The target was Peptidase M14 from unclassified Verrucomicrobiota.

Target sequence: MNREFWRDSAEPEVRILEAELLANRFYGIISLHADDTCTGLYGYAHDRLLNEALLRPALAASEQILPRDQRPMIDGFSAKEGVINQCFCGVLAAPPDQRPQPFDVIFETPALEPLDVQAQAAAVALQAILDEYRGFIAQGQDL

Starting antibody Fv, numbered sequentially along each chain: VH: QVQLQESGPGLVKPSETLSLTCTVSGSSIKYIFFHWVRQPPGKGLEGLGVIDFDGRTEYNSALMSRVTISKDNSKSQVSLKMSSLTAADTAVYYCARPSIYYSLGVWGQGTTVTVSS VL: DIQMTQSPSSLSASLGDRVTISCSASQGIRYRLNWYQQKPDGTVKLLIYYASSLQSGVPSRFSGSGSGTDYTLTISSLQPEDIATYYCQQSYDYRATFGGGTKLEIK

Computed backbone of the complex, before any changes:
Amino acid sequence: MNREFWRDSAEPEVRILEAELLANRFYGIISLHADDTCTGLYGYAHDRLLNEALLRPALAASEQILPRDQRPMIDGFSAKEGVINQCFCGVLAAPPDQRPQPFDVIFETPALEPLDVQAQAAAVALQAILDEYRGFIAQGQDL
Amino acid sequence: QVQLQESGPGLVKPSETLSLTCTVSGSSIKYIFFHWVRQPPGKGLEGLGVIDFDGRTEYNSALMSRVTISKDNSKSQVSLKMSSLTAADTAVYYCARPSIYYSLGVWGQGTTVTVSS
Amino acid sequence: DIQMTQSPSSLSASLGDRVTISCSASQGIRYRLNWYQQKPDGTVKLLIYYASSLQSGVPSRFSGSGSGTDYTLTISSLQPEDIATYYCQQSYDYRATFGGGTKLEIK
């Protein structure tokens, strides 16, 4: 399923998700992943300032539960303070021509940690992302 | 960077309600868990309870009928209320927050509360 | 509530000694055991988290070990600044239950 979105995939799961993304105009997508090759939290911002502005508070809040991955290279991508800004095709994302462009972040937990601890870190991150987005929209409404 | 400072009355009478405030500086408290911990004179640390980022609480079972913890994100404050005070509630009261794996990495300096007639 | 039993309650040792403090939980806590140092002025700081992980800025003479219900704090070579009371604490169920403390004094 990874790297097949918006690329004419034959995978049934990808086709179902693409149909839902076309039928619904979501304001944002938050993908929760686990990685058995890391020992800390990290996320993907896809080279967008809004995504980075959502991820940084999420990672900072979740650090009270699990450490943040501080490596300069994570999963083969350049990283800074747990944030990967690399933009790449084929991941779960909104339709490429949807406007306005929704936010789109991936949050990764270390898979070898207990599941309940990973779930709590993800819950804190979700709350942080949503609250930061609400604040962003409230400020934008005044413009 | 992040600092916690407890405040409240130094002297309180038996049967009254204790109200303490932990004021947090250096960051938002919106997503942060907080603990209240006390230490009676000559005794050990005793956890009173925790409030999570979502406002849910867990209390020490021996004290849960008398303890209330609350959080005001807009004021950057965490509060402790304890009813029906006795001399046994005389202690130093600390607020603390987790840093990693729910370990309490940041502590306030503590505030002394004496319960006496 | 999870009960934490800490021993000894007090300890006298000479400078340079190896010091060991024990902590036992009433149930398995899956390494969610933390150690704290309280200086005589009342200041509390985290030493060890997750049973054996050393907090940043803590001297390497401090170490933690254990599993299941039984955990240990070790000071490999006692220094004058280690005069303090030491507490274990479980973080398995959020309630921050502490052991009774170990008061460490220098002979």
């Amino acid at each position: 399923m990874n790297r097949e979105f918006w690329r004419d995939s034959a995978e049934p799961e990808v086709r179902i998700l693409e149909a839902e993304l076309l039928a619904n105009r979501f304001y944002g997508i938050i993908s929760l992943h686990a990685d058995d090759t890391c020992t800390g939290l990290y996320g993907y911002a896809h080279d967008r300032l809004l995504n980075e502005a959502l991820l940084r508070p999420a990672l900072a809040a979740s650090e009270q539960i699990l450490p943040r991955d501080q490596r300069p290279m994570i999963d083969g991508f350049s990283a800074k303070e747990g944030v990967i800004n690399q933009c790449f095709c084929g991941v779960l994302a909104a339709p490429p021509d949807q406007r306005p462009q929704p936010f789109d972040v991936i949050f990764e937990t270390p898979a070898l940690e207990p599941l309940d601890v990973q779930a709590q870190a993800a819950a804190v991150a979700l709350q942080a992302i949503l609250d930061e987005y609400r604040g962003f929209i409230a400020q934008g409404q005044d413009l | 960077q992040v600092q916690l400072q407890e405040s409240g009355p130094g002297l309180v009478k038996p049967s009254e309600t204790l109200s303490l405030t932990c004021t947090v500086s250096g960051s938002s408290i919106k997503y942060i868990f907080f603990h209240w911990v006390r230490q009676p004179p000559g005794k050990g640390l005793e956890g009173l309870g925790v409030i999570d980022f979502d406002g849910r609480t867990e209390y020490n079972s021996a004290l849960m009928s008398r303890v209330t913890i609350s959080k005001d994100n807009s004021k950057s404050q965490v509060s402790l209320k304890m009813s029906s005070l006795t001399a046994a509630d005389t202690a130093v009261y600390y607020c603390a927050r987790p840093s990693i794996y729910y370990s309490l990495g940041v502590w306030g300096q503590g505030t002394t509360v004496t319960v006496s007639s | 509530d999870i009960q934490m039993t800490q021993s000894p309650s007090s300890l006298s040792a000479s400078l340079g000694d190896r010091v060991t403090i024990s902590c036992s939980a009433s149930q398995g806590i899956r390494y969610r055991l933390n150690w704290y140092q309280q200086k005589p002025d009342g200041t509390v700081k985290l030493l060890i988290y997750y049973a054996s992980s050393l907090q940043s800025g803590v001297p390497s003479r401090f170490s933690g070990s254990g599993s299941g219900t039984d955990y240990t704090l070790t000071i490999s070579s006692l220094q004058p600044e280690d005069i303090a009371t030491y507490y274990c604490q479980q973080s398995y169920d959020y309630r921050a239950t502490f052991g009774g403390g170990t008061k460490l004094e220098i002979k």

Every structure and outcome described here was computed, and none was measured.

## Candidate 1

Changing VH proline 98 to isoleucine, in CDR-H3, was predicted to destabilize the complex. The proline had only grazed target Gln64, yet the candidate had no reliable docked position. Proline restricts the backbone, so it may have been shaping the loop.

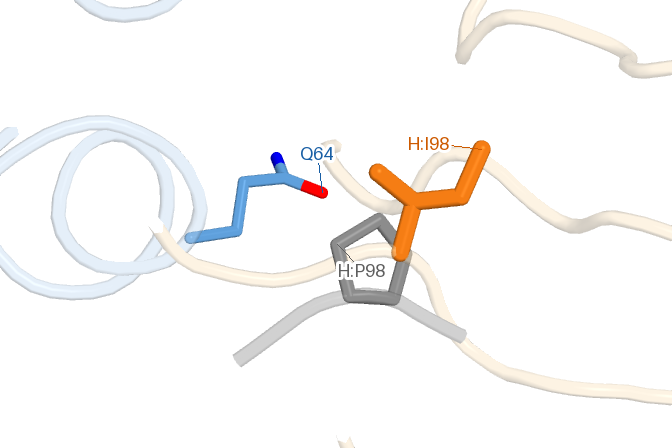
VH proline 98 to isoleucine is overlaid on the earlier pose near target Gln64, with the old side chain gray, the new one orange and the target blue. Here and below, any dashes link polar atoms that lie close in one sampled model; the text counts only contacts that most of the models share.

## Candidate 2

VH proline 98 to glycine, together with VH tyrosine 102 to phenylalanine, scored below the starting design. Tyr102 had packed against target Ile65 and Gln120, with a backbone hydrogen bond to Gln64. The candidate could not be placed confidently, and the added flexibility could not be separated from the lost hydroxyl.

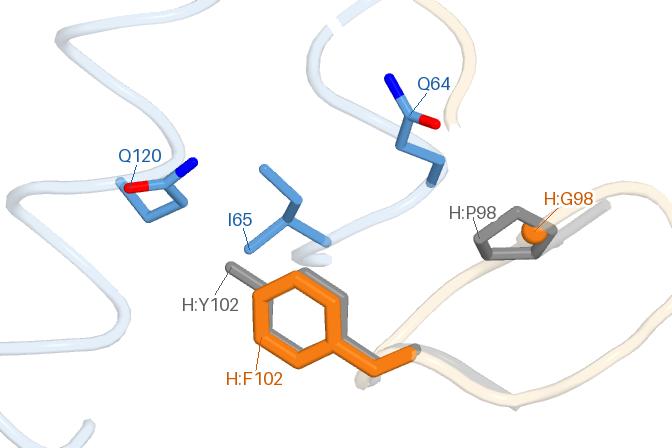
VH proline 98 to glycine and tyrosine 102 to phenylalanine are overlaid on the earlier pose beside target Gln64, Ile65 and Gln120.

## Candidate 3

VH tyrosine 101 to methionine, also in CDR-H3, was predicted to be harmful. The tyrosine had made backbone hydrogen bonds with target Gln64 and Ile65, packed on Leu66, Pro67 and Glu113, and hydrogen-bonded to Glu113. With methionine the pose became uncertain, perhaps because a flexible chain could not replace the flat, polar-tipped ring.

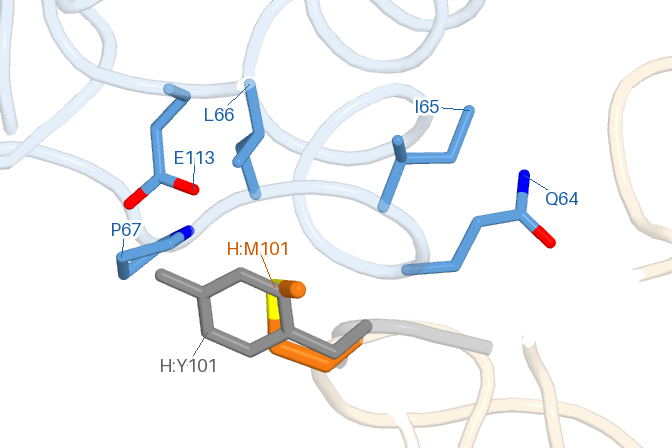
VH tyrosine 101 to methionine is overlaid on the earlier pose with target Gln64 through Pro67 and Glu113.

## Candidate 4

For VL arginine 32 to leucine, in CDR-L1, the predicted effect was negative. Arginine had rested against target Pro114, and leucine left no dependable pose. With acidic target residues nearby, this site may have needed a hydrogen-bond donor.

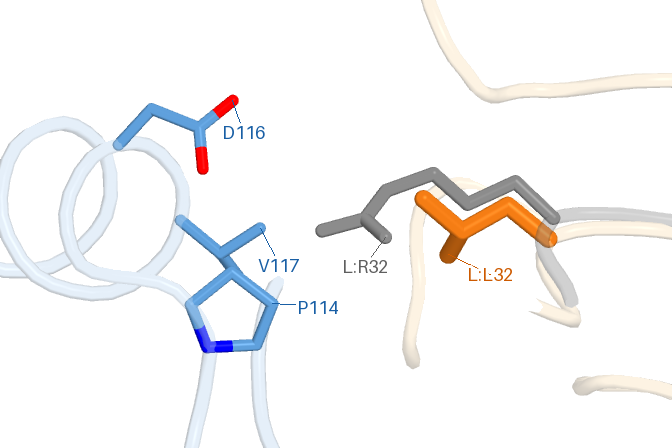
VL arginine 32 to leucine is overlaid on the earlier pose near target Pro114, Asp116 and Val117.

## Candidate 5

Pairing VH proline 98 to histidine with VH tyrosine 101 to valine was predicted to be damaging. No convincing pose emerged to replace the proline's light touch on target Gln64 or the tyrosine's extensive contacts. Either substitution could have been responsible.

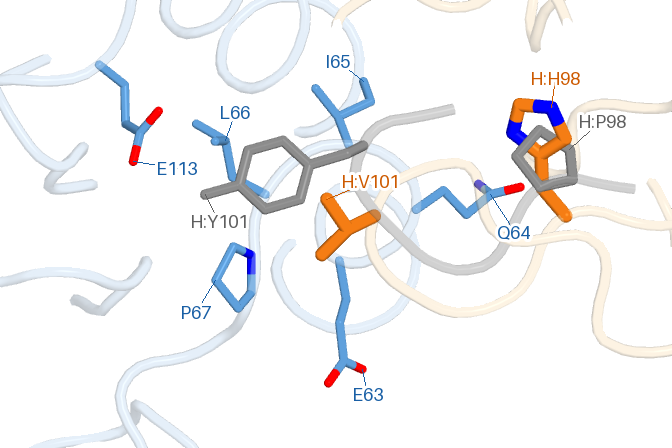
VH proline 98 to histidine and tyrosine 101 to valine appear with target Glu63 through Pro67 and Glu113.

## Candidate 6

VH tyrosine 102 to histidine was predicted to be harmless, scoring about level with the starting design. Histidine kept the backbone bond to target Gln64 but lost the packing on Ile65 and Gln120. VL Tyr94 now packed on and hydrogen-bonded to target Gln120, possibly compensating. The substitution was not kept.

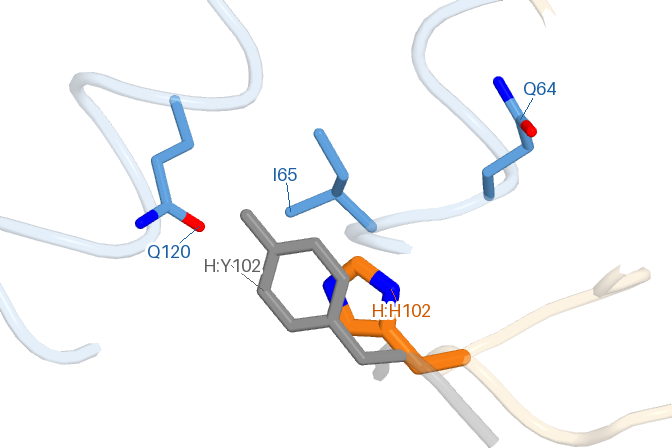
VH tyrosine 102 to histidine is shown beside target Gln64, Ile65 and Gln120.

## Candidate 7

VH isoleucine 100 to proline, in CDR-H3, was predicted to stabilize the complex greatly, and this became the working design. Isoleucine had packed on target Pro67 and made a backbone hydrogen bond with Gln64. Proline, which has no backbone NH, lost that bond but packed on both Leu66 and Pro67. VH Pro98 and Tyr102 settled against target Gln64, while Tyr102 left Gln120. The gain may have come from reseating the loop.

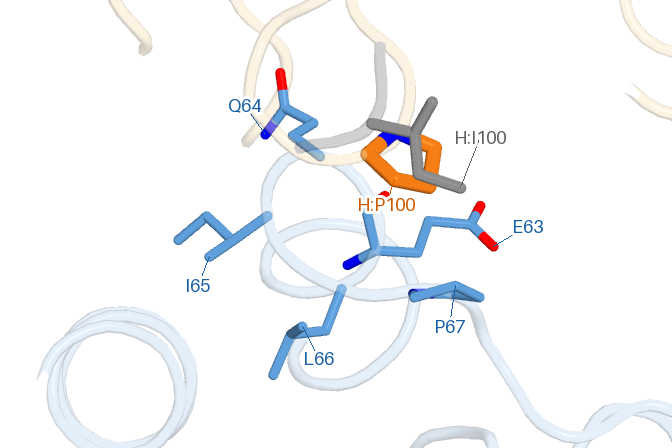
VH isoleucine 100 to proline is shown along target Glu63 through Pro67.

## Candidate 8

VH tyrosine 102 to aspartate scored far below the working design. The ring had lain against target Gln64 and Ile65, and without it there was no trustworthy pose. A short, charged side chain was probably costly to bury on this partly hydrophobic surface.

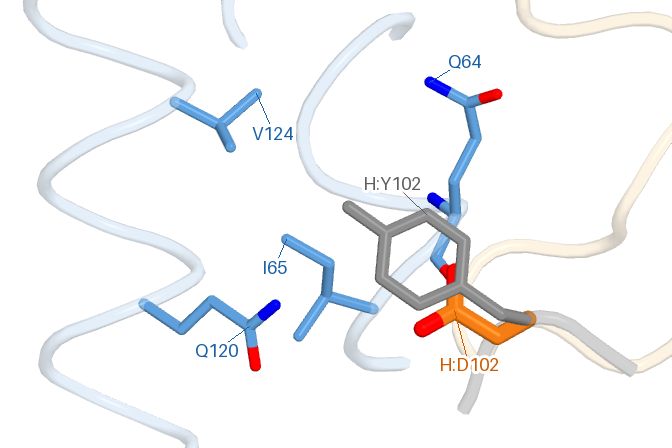
VH tyrosine 102 to aspartate is overlaid on the earlier pose near target Gln64, Ile65, Gln120 and Val124.

## Candidate 9

In CDR-H2, VH phenylalanine 53 to tyrosine was predicted to be tolerated, with no real change. Both rings packed on target Gln127, and tyrosine added a hydrogen bond to it. That bond may merely have replaced one with water, and phenylalanine stayed.

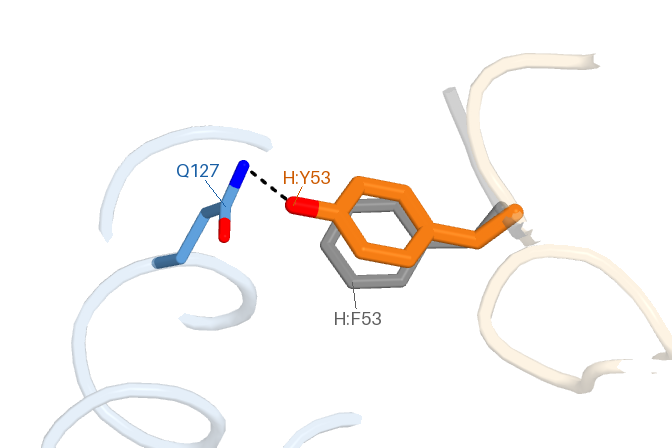
VH phenylalanine 53 to tyrosine is shown next to target Gln127.

## Candidate 10

VH tyrosine 102 to histidine, now alongside Pro100, had a negative predicted effect. Histidine retained the backbone bond to target Gln64 and the packing on Ile65, and traded packing on Gln64 for a hydrogen bond to Gln120. VH Phe33 also reached target Val124, and VH Tyr101 reached target Pro67. These contacts did not explain the decline, but a previously neutral substitution had become costly in an altered loop.

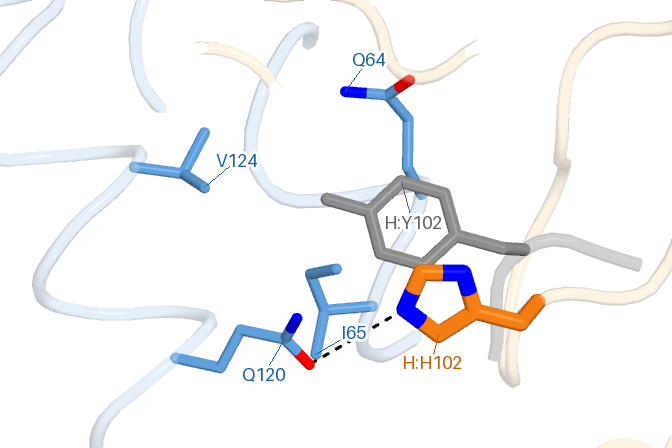
VH tyrosine 102 to histidine appears among target Gln64, Ile65, Gln120 and Val124.

## Candidate 11

Combining VH phenylalanine 53 to isoleucine with VH tyrosine 102 to asparagine was predicted to destabilize the complex. Ile53 kept target Gln127 and added Val124, whereas Asn102 held only the backbone bond to Gln64. VH Phe33 gained packing on target Gln64 as VH Pro98 lost it. The missing tyrosine packing was a plausible cause, though neither substitution was tested alone.

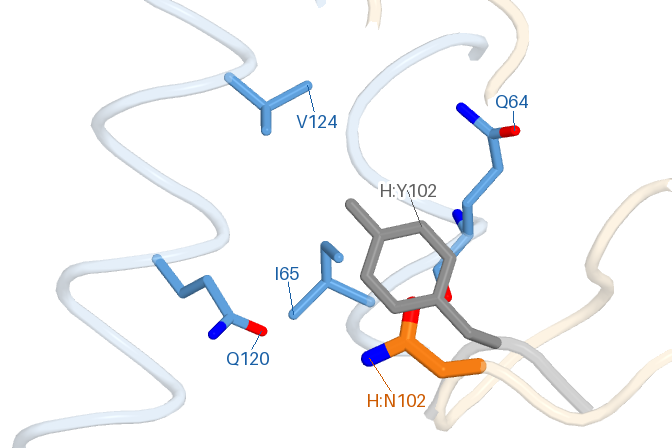
VH tyrosine 102 to asparagine is shown with target Gln64, Ile65, Gln120 and Val124.

## Candidate 12

VH tyrosine 31 to tryptophan, in CDR-H1, with VH tyrosine 101 to leucine was predicted to be severely damaging. Tyr31 had covered target Pro57, Ala61 and Ala128 and hydrogen-bonded to Asp131 and Glu132. Tyr101 had packed on target Leu66 and Val117 and bonded to Glu113. The pose became unreliable, whether from extra bulk at one site or the missing ring at the other.

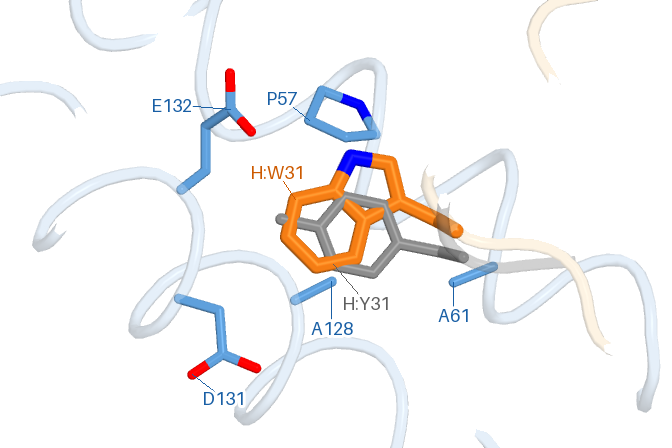
VH tyrosine 31 to tryptophan is shown near target Pro57, Ala61, Ala128, Asp131 and Glu132.

## Candidate 13

On its own, VH tyrosine 101 to isoleucine scored far below the working design, again without a credible pose. Isoleucine could neither match the ring's shape against target Leu66 and Val117 nor offer a hydroxyl to Glu113. As with methionine, hydrophobicity alone seemed insufficient.

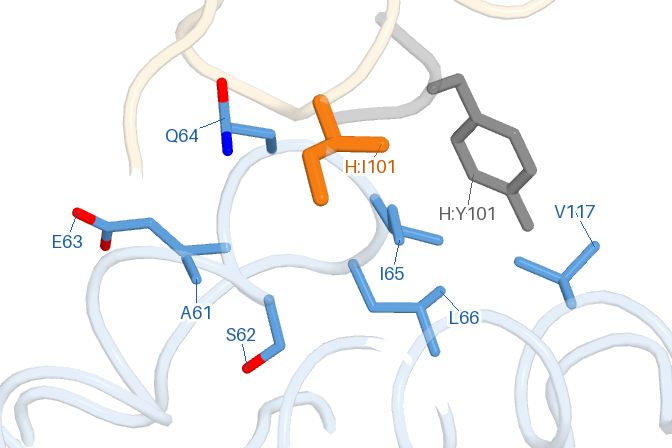
VH tyrosine 101 to isoleucine is overlaid on the earlier pose with target Ala61 through Leu66 and Val117.

## Candidate 14

VH proline 100 to threonine was predicted to be advantageous and entered the working design. Threonine gave up the packing on target Leu66 and Pro67 for a hydrogen bond to the Glu63 backbone. VH Tyr101 shifted from target Val117 to Pro67, and VH Tyr102 exchanged packing on target Gln64 for a hydrogen bond to Gln120. A small polar residue apparently anchored the loop while letting its neighbors adjust.

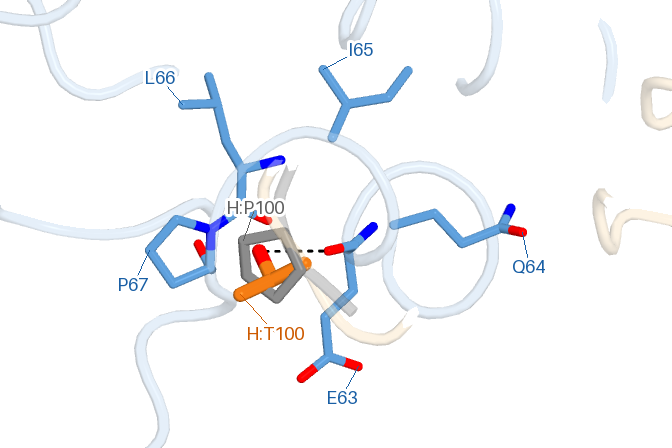
VH proline 100 to threonine is shown along target Glu63 through Pro67.

## Candidate 15

For VH tyrosine 31 to phenylalanine with VL arginine 32 to tyrosine, the predicted effect was positive, and both were carried forward. VH Phe31 lost contact with target Ala61 and Glu132, including the hydrogen bond to the latter. It kept the backbone bond to Gln64 and packed on Gln127, Ala128 and Asp131.

VL Arg32 had by then formed a salt bridge with target Asp116. Tyrosine instead hydrogen-bonded to Glu113 and packed on Pro114, a surface well suited to an aromatic ring. VH Phe53 and Tyr102 also gained packing on target Gln120. Neither substitution could be credited separately.

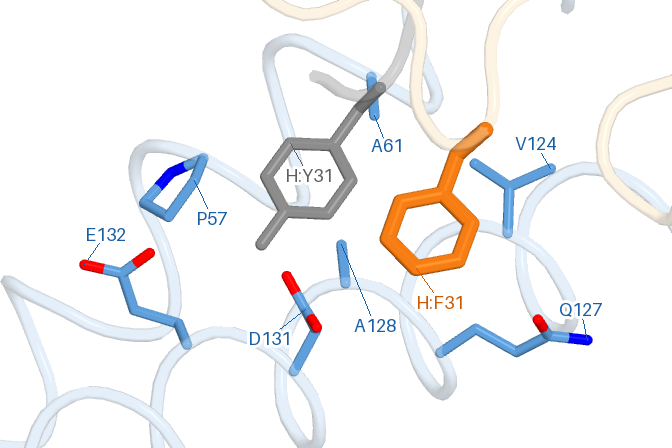
VH tyrosine 31 to phenylalanine appears with target Pro57, Ala61, Val124, Gln127, Ala128, Asp131 and Glu132.

## Candidate 16

VH tyrosine 102 to isoleucine was predicted to be harmful. Isoleucine preserved the backbone bond to target Gln64 and the packing on Ile65, but lost Val117 and Gln120, including the hydrogen bond. VH Thr100 gained target Pro67, while VH Phe53 and Pro98 lost target Gln120 and Gln64, respectively. Isoleucine probably lacked the reach to span this site.

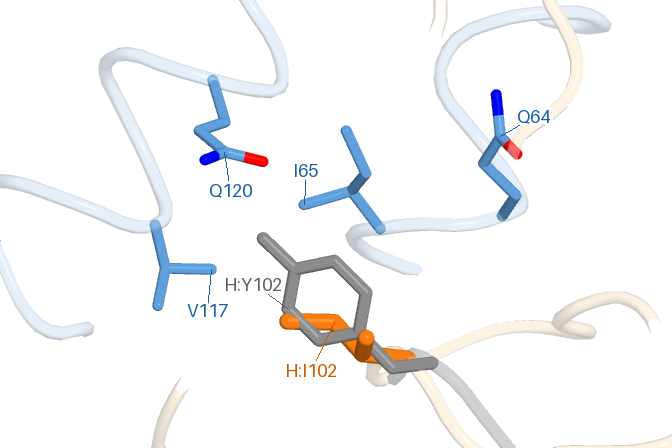
VH tyrosine 102 to isoleucine is shown among target Gln64, Ile65, Val117 and Gln120.

## The design and its target

Candidate 15 was the best overall, with a confidently predicted interface, and scored far above the start. It carried VH tyrosine 31 to phenylalanine, VH isoleucine 100 to threonine and VL arginine 32 to tyrosine.

Final sequence: VH: QVQLQESGPGLVKPSETLSLTCTVSGSSIKFIFFHWVRQPPGKGLEGLGVIDFDGRTEYNSALMSRVTISKDNSKSQVSLKMSSLTAADTAVYYCARPSTYYSLGVWGQGTTVTVSS VL: DIQMTQSPSSLSASLGDRVTISCSASQGIRYYLNWYQQKPDGTVKLLIYYASSLQSGVPSRFSGSGSGTDYTLTISSLQPEDIATYYCQQSYDYRATFGGGTKLEIK

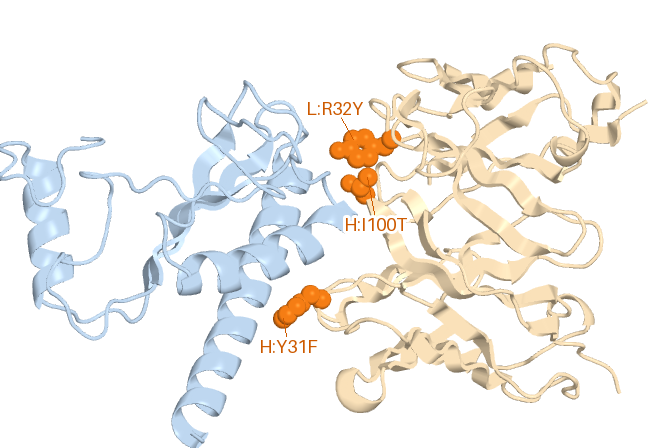
The whole final complex is shown with the target pale blue, the binder pale orange and the substituted side chains as orange spheres.

The predictions favored a CDR-H3 hydrogen-bonded to the target backbone from Glu63 to Ile65, with proline retained at VH 98 and a small, polar threonine at VH 100. They favored tyrosines at VH 101, over target Leu66 and Pro67, and at VH 102, spanning target Ile65, Val117 and Gln120.

Along the target helix from Gln120 to Asp131, the preferred design placed phenylalanines at VH 31, 33 and 53, with tyrosine tolerated at 53, and VH Lys30 formed a salt bridge with target Asp131. At the target loop from Leu112 to Pro114, it used side chains able to donate hydrogen bonds: VL Arg30, Tyr32 and Tyr50.

The predictions argued against replacing VH Pro98, against aliphatic residues at VH 101, against smaller side chains at VH 102, especially aspartate, and against leucine at VL 32.